How does a binder grip a surface where oily side chains lie among polar groups? It has to shield the former from water while leaving the latter with hydrogen-bond partners. That is the problem a nanobody faces on UPF0102 protein GA0061081_1179, at a site made of strands, helices and loops.

The target sequence is: MVKLNLIQKANKKQIGEYYENIACQYLLKHGLILLAHNIQFRIGELDLIMLDNKCLVFIEVRYRKNANFGDAEMTVTLNKQNKIKHAAQLWMIEQNLNIENTEFRFDIFAITGKSQKWIINAF

The starting nanobody is: DVQLVESGGGLVQAGGSLRLSCAASGFIVIDSSMYWGRQAPGKGREWVSGIIKGSDDTAYASSVKGRFTISRDNAKNTLYLQMNNLKPEDTALYYCARVDLSPQGPNFYWGQGTQVTVSS

Computed backbone of the complex, before any changes:
């Protein structure tokens, strides 16, 4: 039980890192600058934090193996959205950013097989 | 008066190595996210490598991963890019850059760059 659970968790982490790197490389080629990645708070996680000109971009990376898999894997639920927003606020505070003076947005980078879709201002 | 001064560029044959330096003044390198970018003739700017504020966490463009290493020397307030196994495609103007996060938002600073030319 415990050993199998740890192996499954490690495999999931490696798969997540693979797709996060695909998203990161795509966004770098589109002129964004990487500021941080894989930020974890008790209340939520942030996959990629990038800068698009003066706009701070929090990117949630989603993937599915192919289009035959359900859209649930590509959906960011309201609960998940709230966790991402709370984590982003904490991160901005840690960086000594004033949220009212900082332009920021939340994007989704969706990967279906080899297909990639960058959804700006997703939530 | 933030200044970033790059050096260490030059002409090198394919397979060779160069080490670029970026001397920083007006701020402390460890207190900023720092990165190297490059611009090849007739192309747009390309992000090459970054080192994250207050840590040793680094990231690389896939085209250079495994060949280039970003580092900093906090005592000398200097950023480095070690470039190994250079290819003609690496020919570009290389510049270092600083991103400063403050209550007024993100600010960019970048140097004038140092030329790297890789011959076949």
């Amino acid at each position: 039980m415990v050993k199998l659970n740890l192996i499954q968790k490690a495999n999931k982490k490696q798969i997540g890192e693979y797709y996060e790197n695909i998203a990161c490389q795509y966004l770098l080629k589109h002129g964004l600058i990487l500021l941080a990645h894989n930020i974890q708070f008790r209340i939520g996680e942030l996959d990629l934090i990038m800068l698009d000109n003066k706009c701070l971009v929090f990117i949630e990376v989603r993937y599915r193996k192919n289009a035959n898999f359900g859209d649930a894997e590509m959906t960011v639920t309201l609960n998940k959205q709230n966790k991402i927003k709370h984590a982003a606020q904490l991160w901005m505070i840690e960086q000594n950013l004033n949220i009212e003076n900082t332009e920021f947005r939340f994007d989704i980078f969706a990967i279906t097989g080899k297909s990639q879709k960058w959804i700006i201002n997703a939530f | 008066d933030v200044q970033l001064v790059e050096s260490g560029g030059g002409l090198v044959q394919a397979g060779g190595s160069l080490r670029l330096s970026c001397a920083a003044s007006g701020f402390i390198v460890i207190d900023s996210s720092m990165y190297w970018g490059r611009q090849a003739p007739g192309k747009g700017r390309e992000w090459v490598s970054g080192i994250i504020k207050g840590s040793d966490d680094t990231a690389y463009a896939s085209s250079v991963k495994g060949r280039f290493t970003i580092s900093r020397d906090n005592a000398k307030n200097t950023l480095y890019l070690q470039m190994n196994n250079l290819k003609p495609e690496d020919t570009a103007l290389y510049y270092c850059a600083r991103v400063d996060l403050s209550p007024q938002g993100p600010n960019f600073y970048w140097g004038q760059g140092t030329q790297v030319t890789v011959s076949s």

Residues are numbered sequentially along each chain, without an antibody numbering scheme. All structures and outcomes here are computed predictions about the interface, not measurements. Each step mutates the template, meaning the best design so far.

The binder's I52, in CDR2, rests against target L35. Does I52→T weaken the interaction between the binder and the target? Yes, the predicted interaction weakens, and the template keeps isoleucine. Threonine only grazes target L35 and A36, probably because it is too short and polar to cover the leucine.

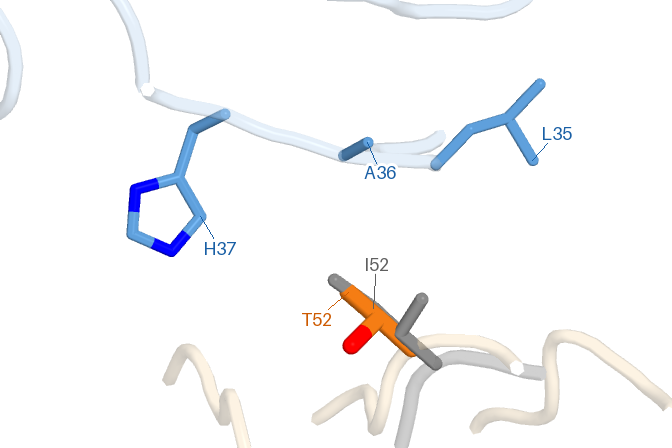
I52→T, with the old side chain in gray, the new one in orange, and target L35, A36 and H37 in blue. In every panel, a dashed line is a polar contact in that particular model; the description keeps to bonds found in a majority of the models.

Binder S33 brushes target L35, and binder S102 skims target N96, L97 and N98. Binder D57 hydrogen-bonds to target H37, while binder P106 lies on target L51. Does S33→D/D57→M/S102→Y/P106→Y leave binding intact? No, it severely impairs predicted binding, and the set is dropped. The binder can no longer be placed reliably, so contacts cannot tell us which mutation is responsible.

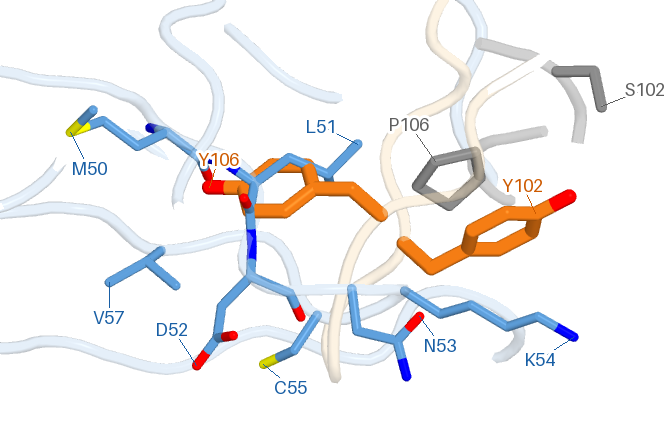
P106→Y and S102→Y, laid onto the template's pose beside target residues including L51, N53 and K54.

Binder D57 still bonds to target H37. In CDR3, L101 nestles among target W91, Q95 and L97, Q104 grazes target N101, and G105 lightly meets target L97 and T102. What is your call on D57→Y/L101→V/Q104→D/G105→R: keep, cut, or indifferent? Cut; modelled binding is far worse. No trustworthy arrangement of the complex emerges. Shortening the leucine or losing the aspartate's bond could contribute, but neither is tested alone here.

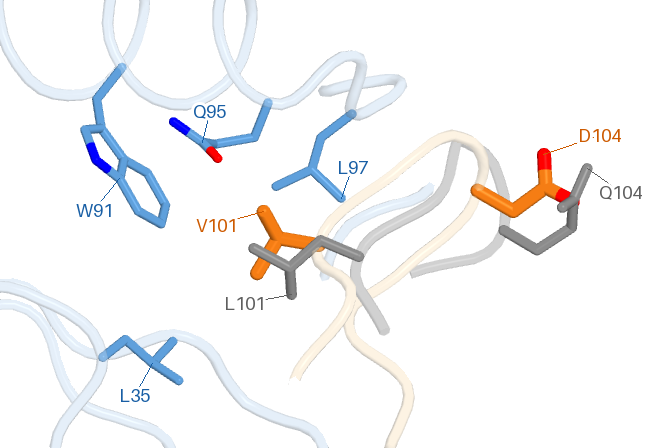
L101→V and Q104→D, with target L35, W91, Q95 and L97.

The ring of binder F108, in CDR3, lies against target I33, L51 and N53. Does F108→I reduce the binder's affinity for the target? No, predicted affinity increases, and this variant becomes the template. Isoleucine retains close contact only with target L51. A compact branched side chain may fit more comfortably, though the contacts alone do not explain the gain.

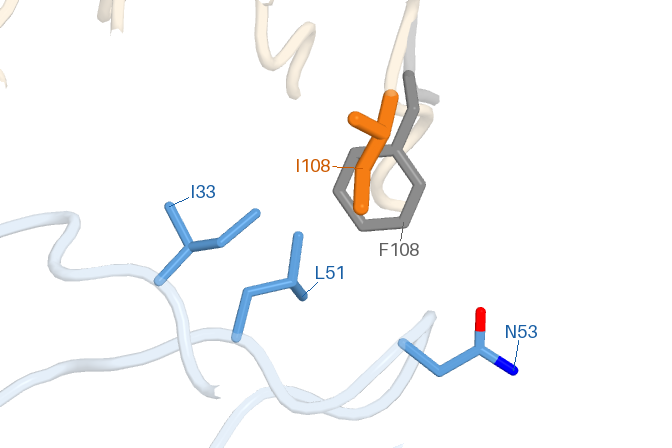
F108→I beside target I33, L51 and N53.

Binder I52 and V99 both lean on target L35, with V99 also reaching target L51. Binder D57 bonds to target H37, and binder D100 has no lasting partner on the target. Does I52→T/D57→I/V99→L/D100→L weaken the interaction? Yes, the computed interaction is weaker, so the template stands. T52 scarcely reaches target L35, I57 touches target H37 without a hydrogen bond, L99 keeps target L35 but loses L51, and L100 stays unengaged. The threonine is already unfavorable alone and may account for part of the loss.

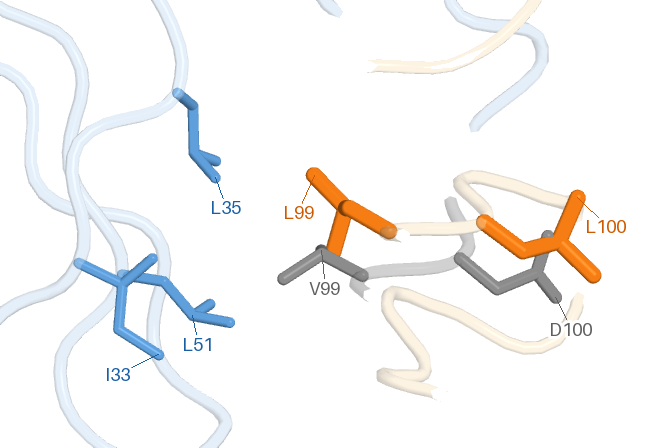
V99→L and D100→L, with target I33, L35 and L51.

Now take binder V99 by itself, in CDR3, where it spans target L35 and L51. Does V99→Y leave binding intact? No, predicted binding suffers badly, and valine stays. Tyrosine meets target L35 but not L51, and binder Y35 loses a hydrogen bond to the backbone of target L34. The ring is probably too bulky for this space, which fits leucine's loss of the same L51 contact.

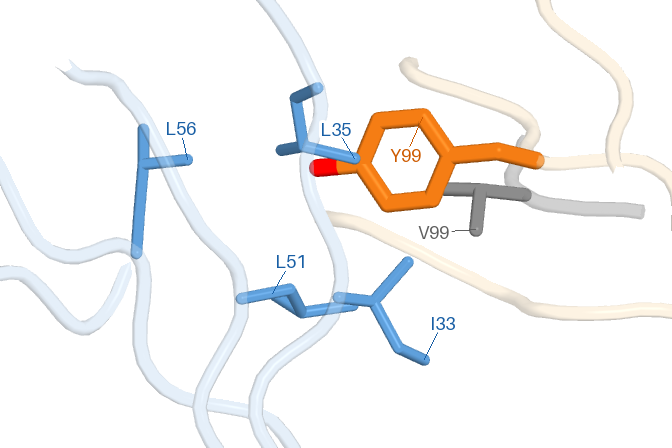
V99→Y among target I33, L35, L51 and L56.

The binder's small S33, in CDR1, makes only glancing contact with target L35. Would you keep S33→W, cut it, or be indifferent? Keep; modelled binding improves, and tryptophan joins the template. It lies against target L35 and Q95 and hydrogen-bonds to the L35 backbone, while binder V99 gains contact with target I33. Hydrogen bonds from binder Y35 to target L34 and from binder K53 to target Q95 disappear. An indole offers both a broad nonpolar face and an NH donor, which apparently outweigh those losses.

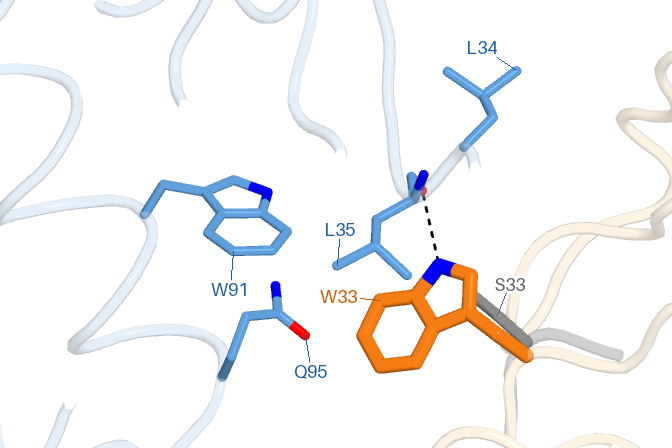
S33→W with target L34, L35, W91 and Q95.

Also in CDR1, binder I28 has no consistent contact with the target. Does I28→T reduce affinity? No, predicted affinity seems steady, and the template is unchanged. Threonine does not engage the target either, which likely explains why its polarity matters so little.

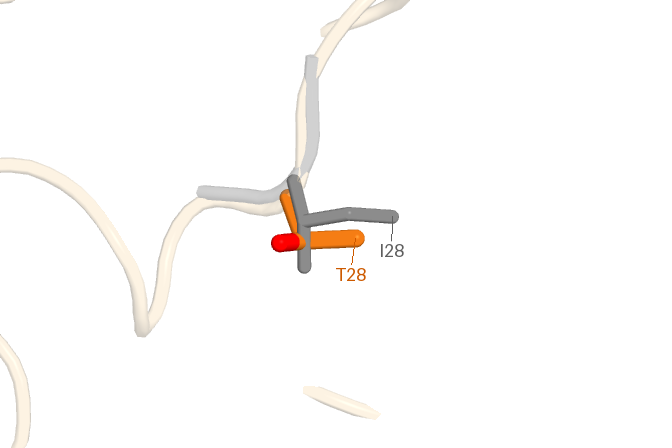
I28→T, with no target residue near enough to draw.

Binder G105, in CDR3, sits just within reach of target L97 and T102. Does G105→L weaken the interaction? Yes, it is expected to, and glycine is retained. Leucine merely brushes target N101, while binder V99 loses its hold on target L51 and binder L101 on target Q95. Glycine permits backbone shapes that other residues resist, so replacing it may shift the loop.

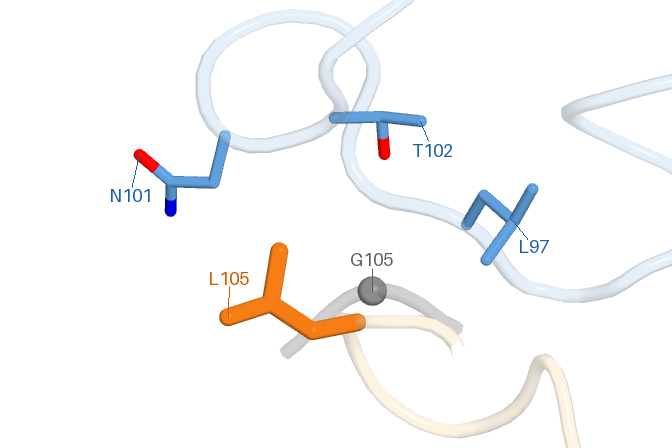
G105→L near target L97, N101 and T102.

Binder I30, D31 and D100 make no sustained contact with the target, and in this template I52 only skims target L35, A36 and H37. Does I30→Y/D31→N/I52→L/D100→L leave binding intact? Yes, and predicted binding improves, so all four mutations enter the template. L52 settles against target L34 and L35, and binder K53 regains its bond to target Q95. The other new side chains remain off the target. Leucine's different branching at 52 is a plausible cause, but no step isolates it.

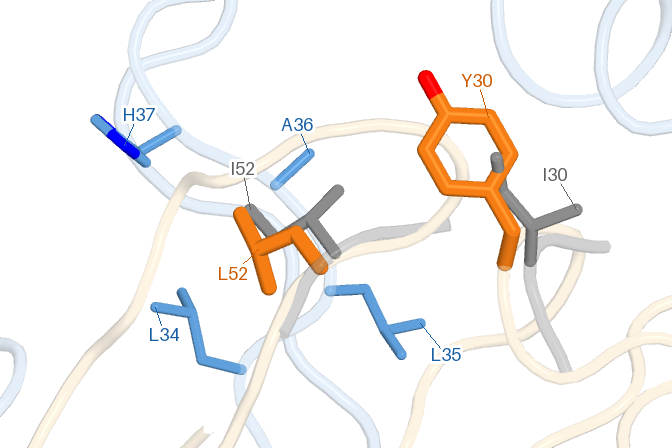
I52→L and I30→Y, with target L34, L35, A36 and H37.

Binder L101 is tucked against target W91, Q95 and L97. Make a call on L101→E: keep, cut, or indifferent? Cut; computed binding worsens sharply. Of those partners, glutamate holds only L97. Binder L52 also slips off target L35, and a new backbone hydrogen bond between binder P103 and target N101 does not compensate. A carboxylate is costly to remove from water and probably suits this largely nonpolar patch poorly.

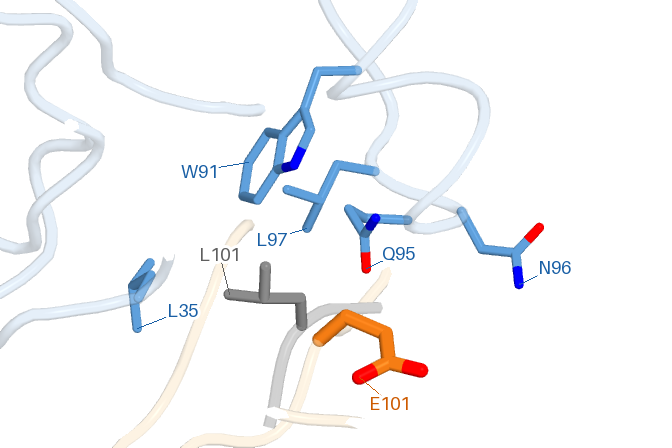
L101→E with target L35, W91, Q95, N96 and L97.

Binder Y35, P103 and I108 rest on target I33, N96 and L51 respectively, and binder K53 bonds to target Q95. Does Y35→F/K53→S/P103→V/I108→T reduce affinity? Yes, predicted affinity decreases, and the set is left behind. F35 still meets target I33, V103 forms a backbone-to-backbone bond with target N96, and binder L101 picks up target L35. However, S53 loses its partner, T108 only grazes target I33 and L51, and binder W47 leaves target I33. These losses likely dominate, though their shares cannot be separated.

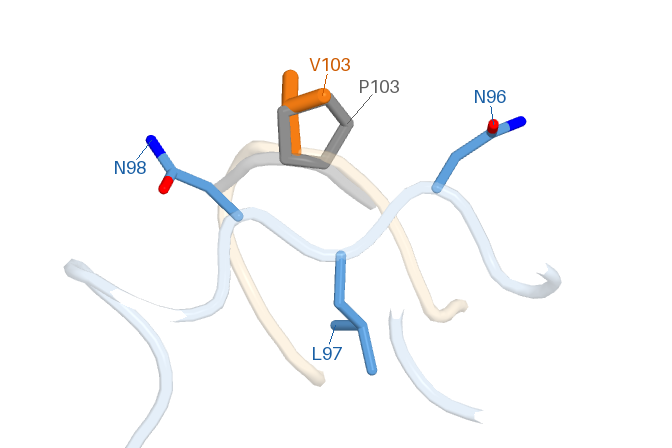
P103→V beside target N96, L97 and N98.

Binder L100, in CDR3, has no regular contact with the target. Does L100→E weaken the interaction? No, the modelled interaction is essentially unaffected, and the template keeps leucine. Glutamate is likewise unengaged. The same substitution is very costly one position along, which suggests that the price of a charge depends on whether it enters the interface.

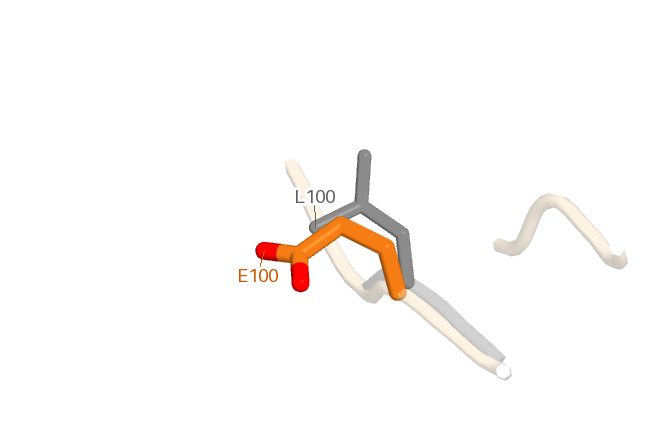
L100→E, with no target residue close enough to show.

In CDR1, binder Y35 lies against target I33. Does Y35→R leave binding intact? No, it impairs predicted binding, so tyrosine stays. Arginine still touches target I33, and binder W47 gains a bond to the backbone of target L28. But W47 loses target I33, binder V99 loses target L51, and the backbone bond from binder S62 to target Q25 breaks. A flexible, charged chain seems to support the surrounding contacts less well than a ring.

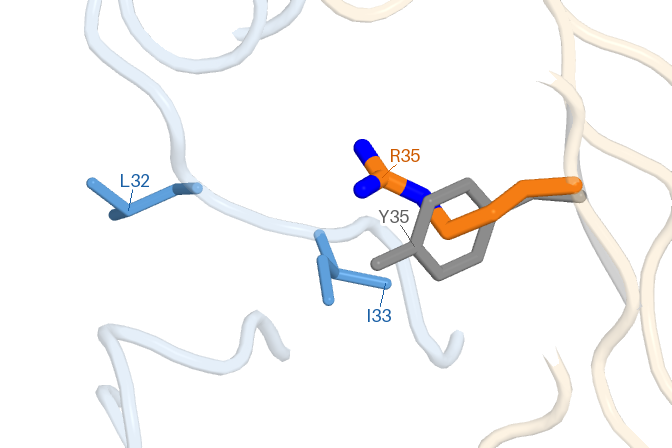
Y35→R next to target L32 and I33.

Binder V29, in the same loop, has no persistent target partner. Is V29→I one to keep, cut, or treat with indifference? Indifference; computed binding is flat, and the template stays as it is. Isoleucine finds no partner either, so its extra carbon presumably has nothing on the target to cover.

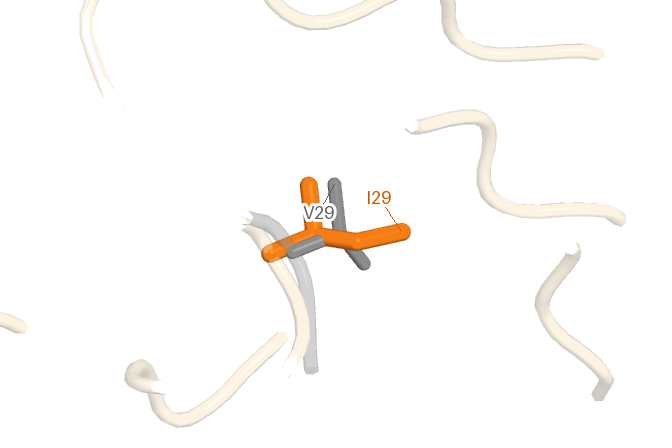
V29→I, with no target residue within drawing range.

Binder P103, in CDR3, leans on target N96. Does P103→N reduce affinity? No, affinity is predicted to hold steady, and proline remains. Asparagine makes a backbone-to-backbone hydrogen bond with target N96. Replacing proline frees a backbone NH, and the new bond may roughly offset the lost ring contact.

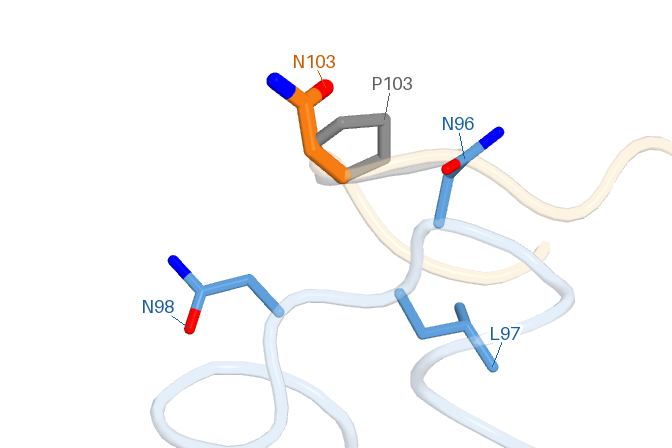
P103→N with target N96, L97 and N98.

Start again from binder P103 resting on target N96. Does P103→S weaken the interaction? No, the predicted interaction is about the same, and the template is unchanged. Serine makes the same backbone bond as asparagine and valine, which suggests that this contact depends little on the side chain.

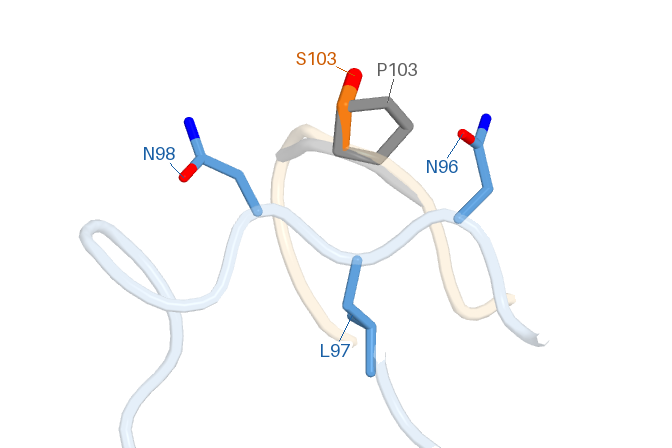
P103→S with target N96, L97 and N98.

Return to binder L101 and its target partners W91, Q95 and L97. Does L101→Q leave binding intact? No, modelled binding is greatly impaired, and leucine stays. Like glutamate, glutamine retains only target L97, and binder L52 again loses target L35. Since glutamine is neutral, charge alone cannot explain both results. The likelier common cause is the loss of leucine's branched, nonpolar tip.

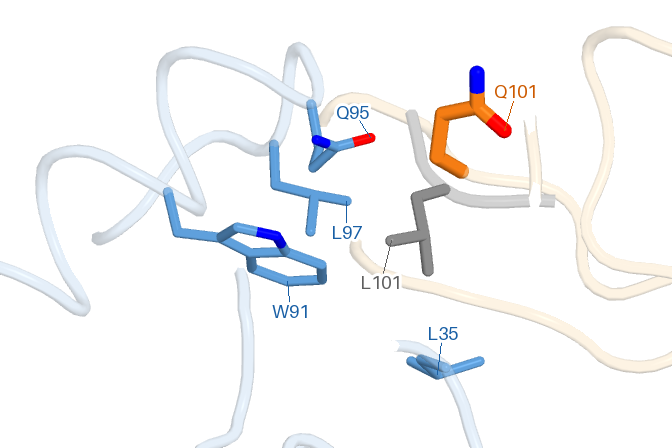
L101→Q among target L35, W91, Q95 and L97.

The best design overall carries I30→Y/D31→N/S33→W/I52→L/D100→L/F108→I. It is predicted to bind far better than the starting nanobody, and its interface is modelled with confidence.

Its sequence is: DVQLVESGGGLVQAGGSLRLSCAASGFIVYNSWMYWGRQAPGKGREWVSGILKGSDDTAYASSVKGRFTISRDNAKNTLYLQMNNLKPEDTALYYCARVLLSPQGPNIYWGQGTQVTVSS

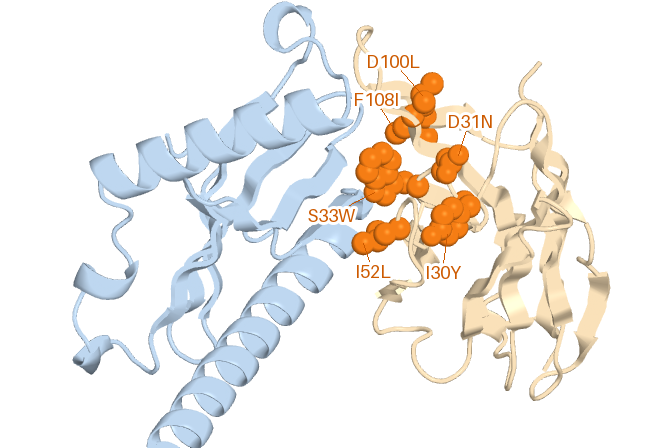
The whole final complex, with the target in pale blue, the binder in pale orange, and side chains that differ from the start as orange spheres.

So what does this target want from a binder? The predictions favor well-fitted nonpolar cover for its strand residues I33, L34, L35 and L51. On the binder, that means tryptophan at 33, which also bonds to the target's backbone, an aromatic ring at 35, an aliphatic residue such as leucine at 52, a small valine at 99 and isoleucine at 108, supported by W47 and P106. They strongly favor leucine at binder position 101, against target W91, Q95 and L97. Around this core, the best model has hydrogen bonds from binder K53, D57 and N107 to target Q95, H37 and K54 respectively, and from the backbone of binder Y60 and S62 to target Q25.

In the binder, the predictions argue against polar side chains at 101, a bulky ring at 99, threonine at 52, arginine at 35 and leucine in place of glycine at 105. Changing several contacting residues at once also fares poorly here. Binder positions 28, 29, 100 and 103 tolerate the single mutations tried, but those bring no predicted gain.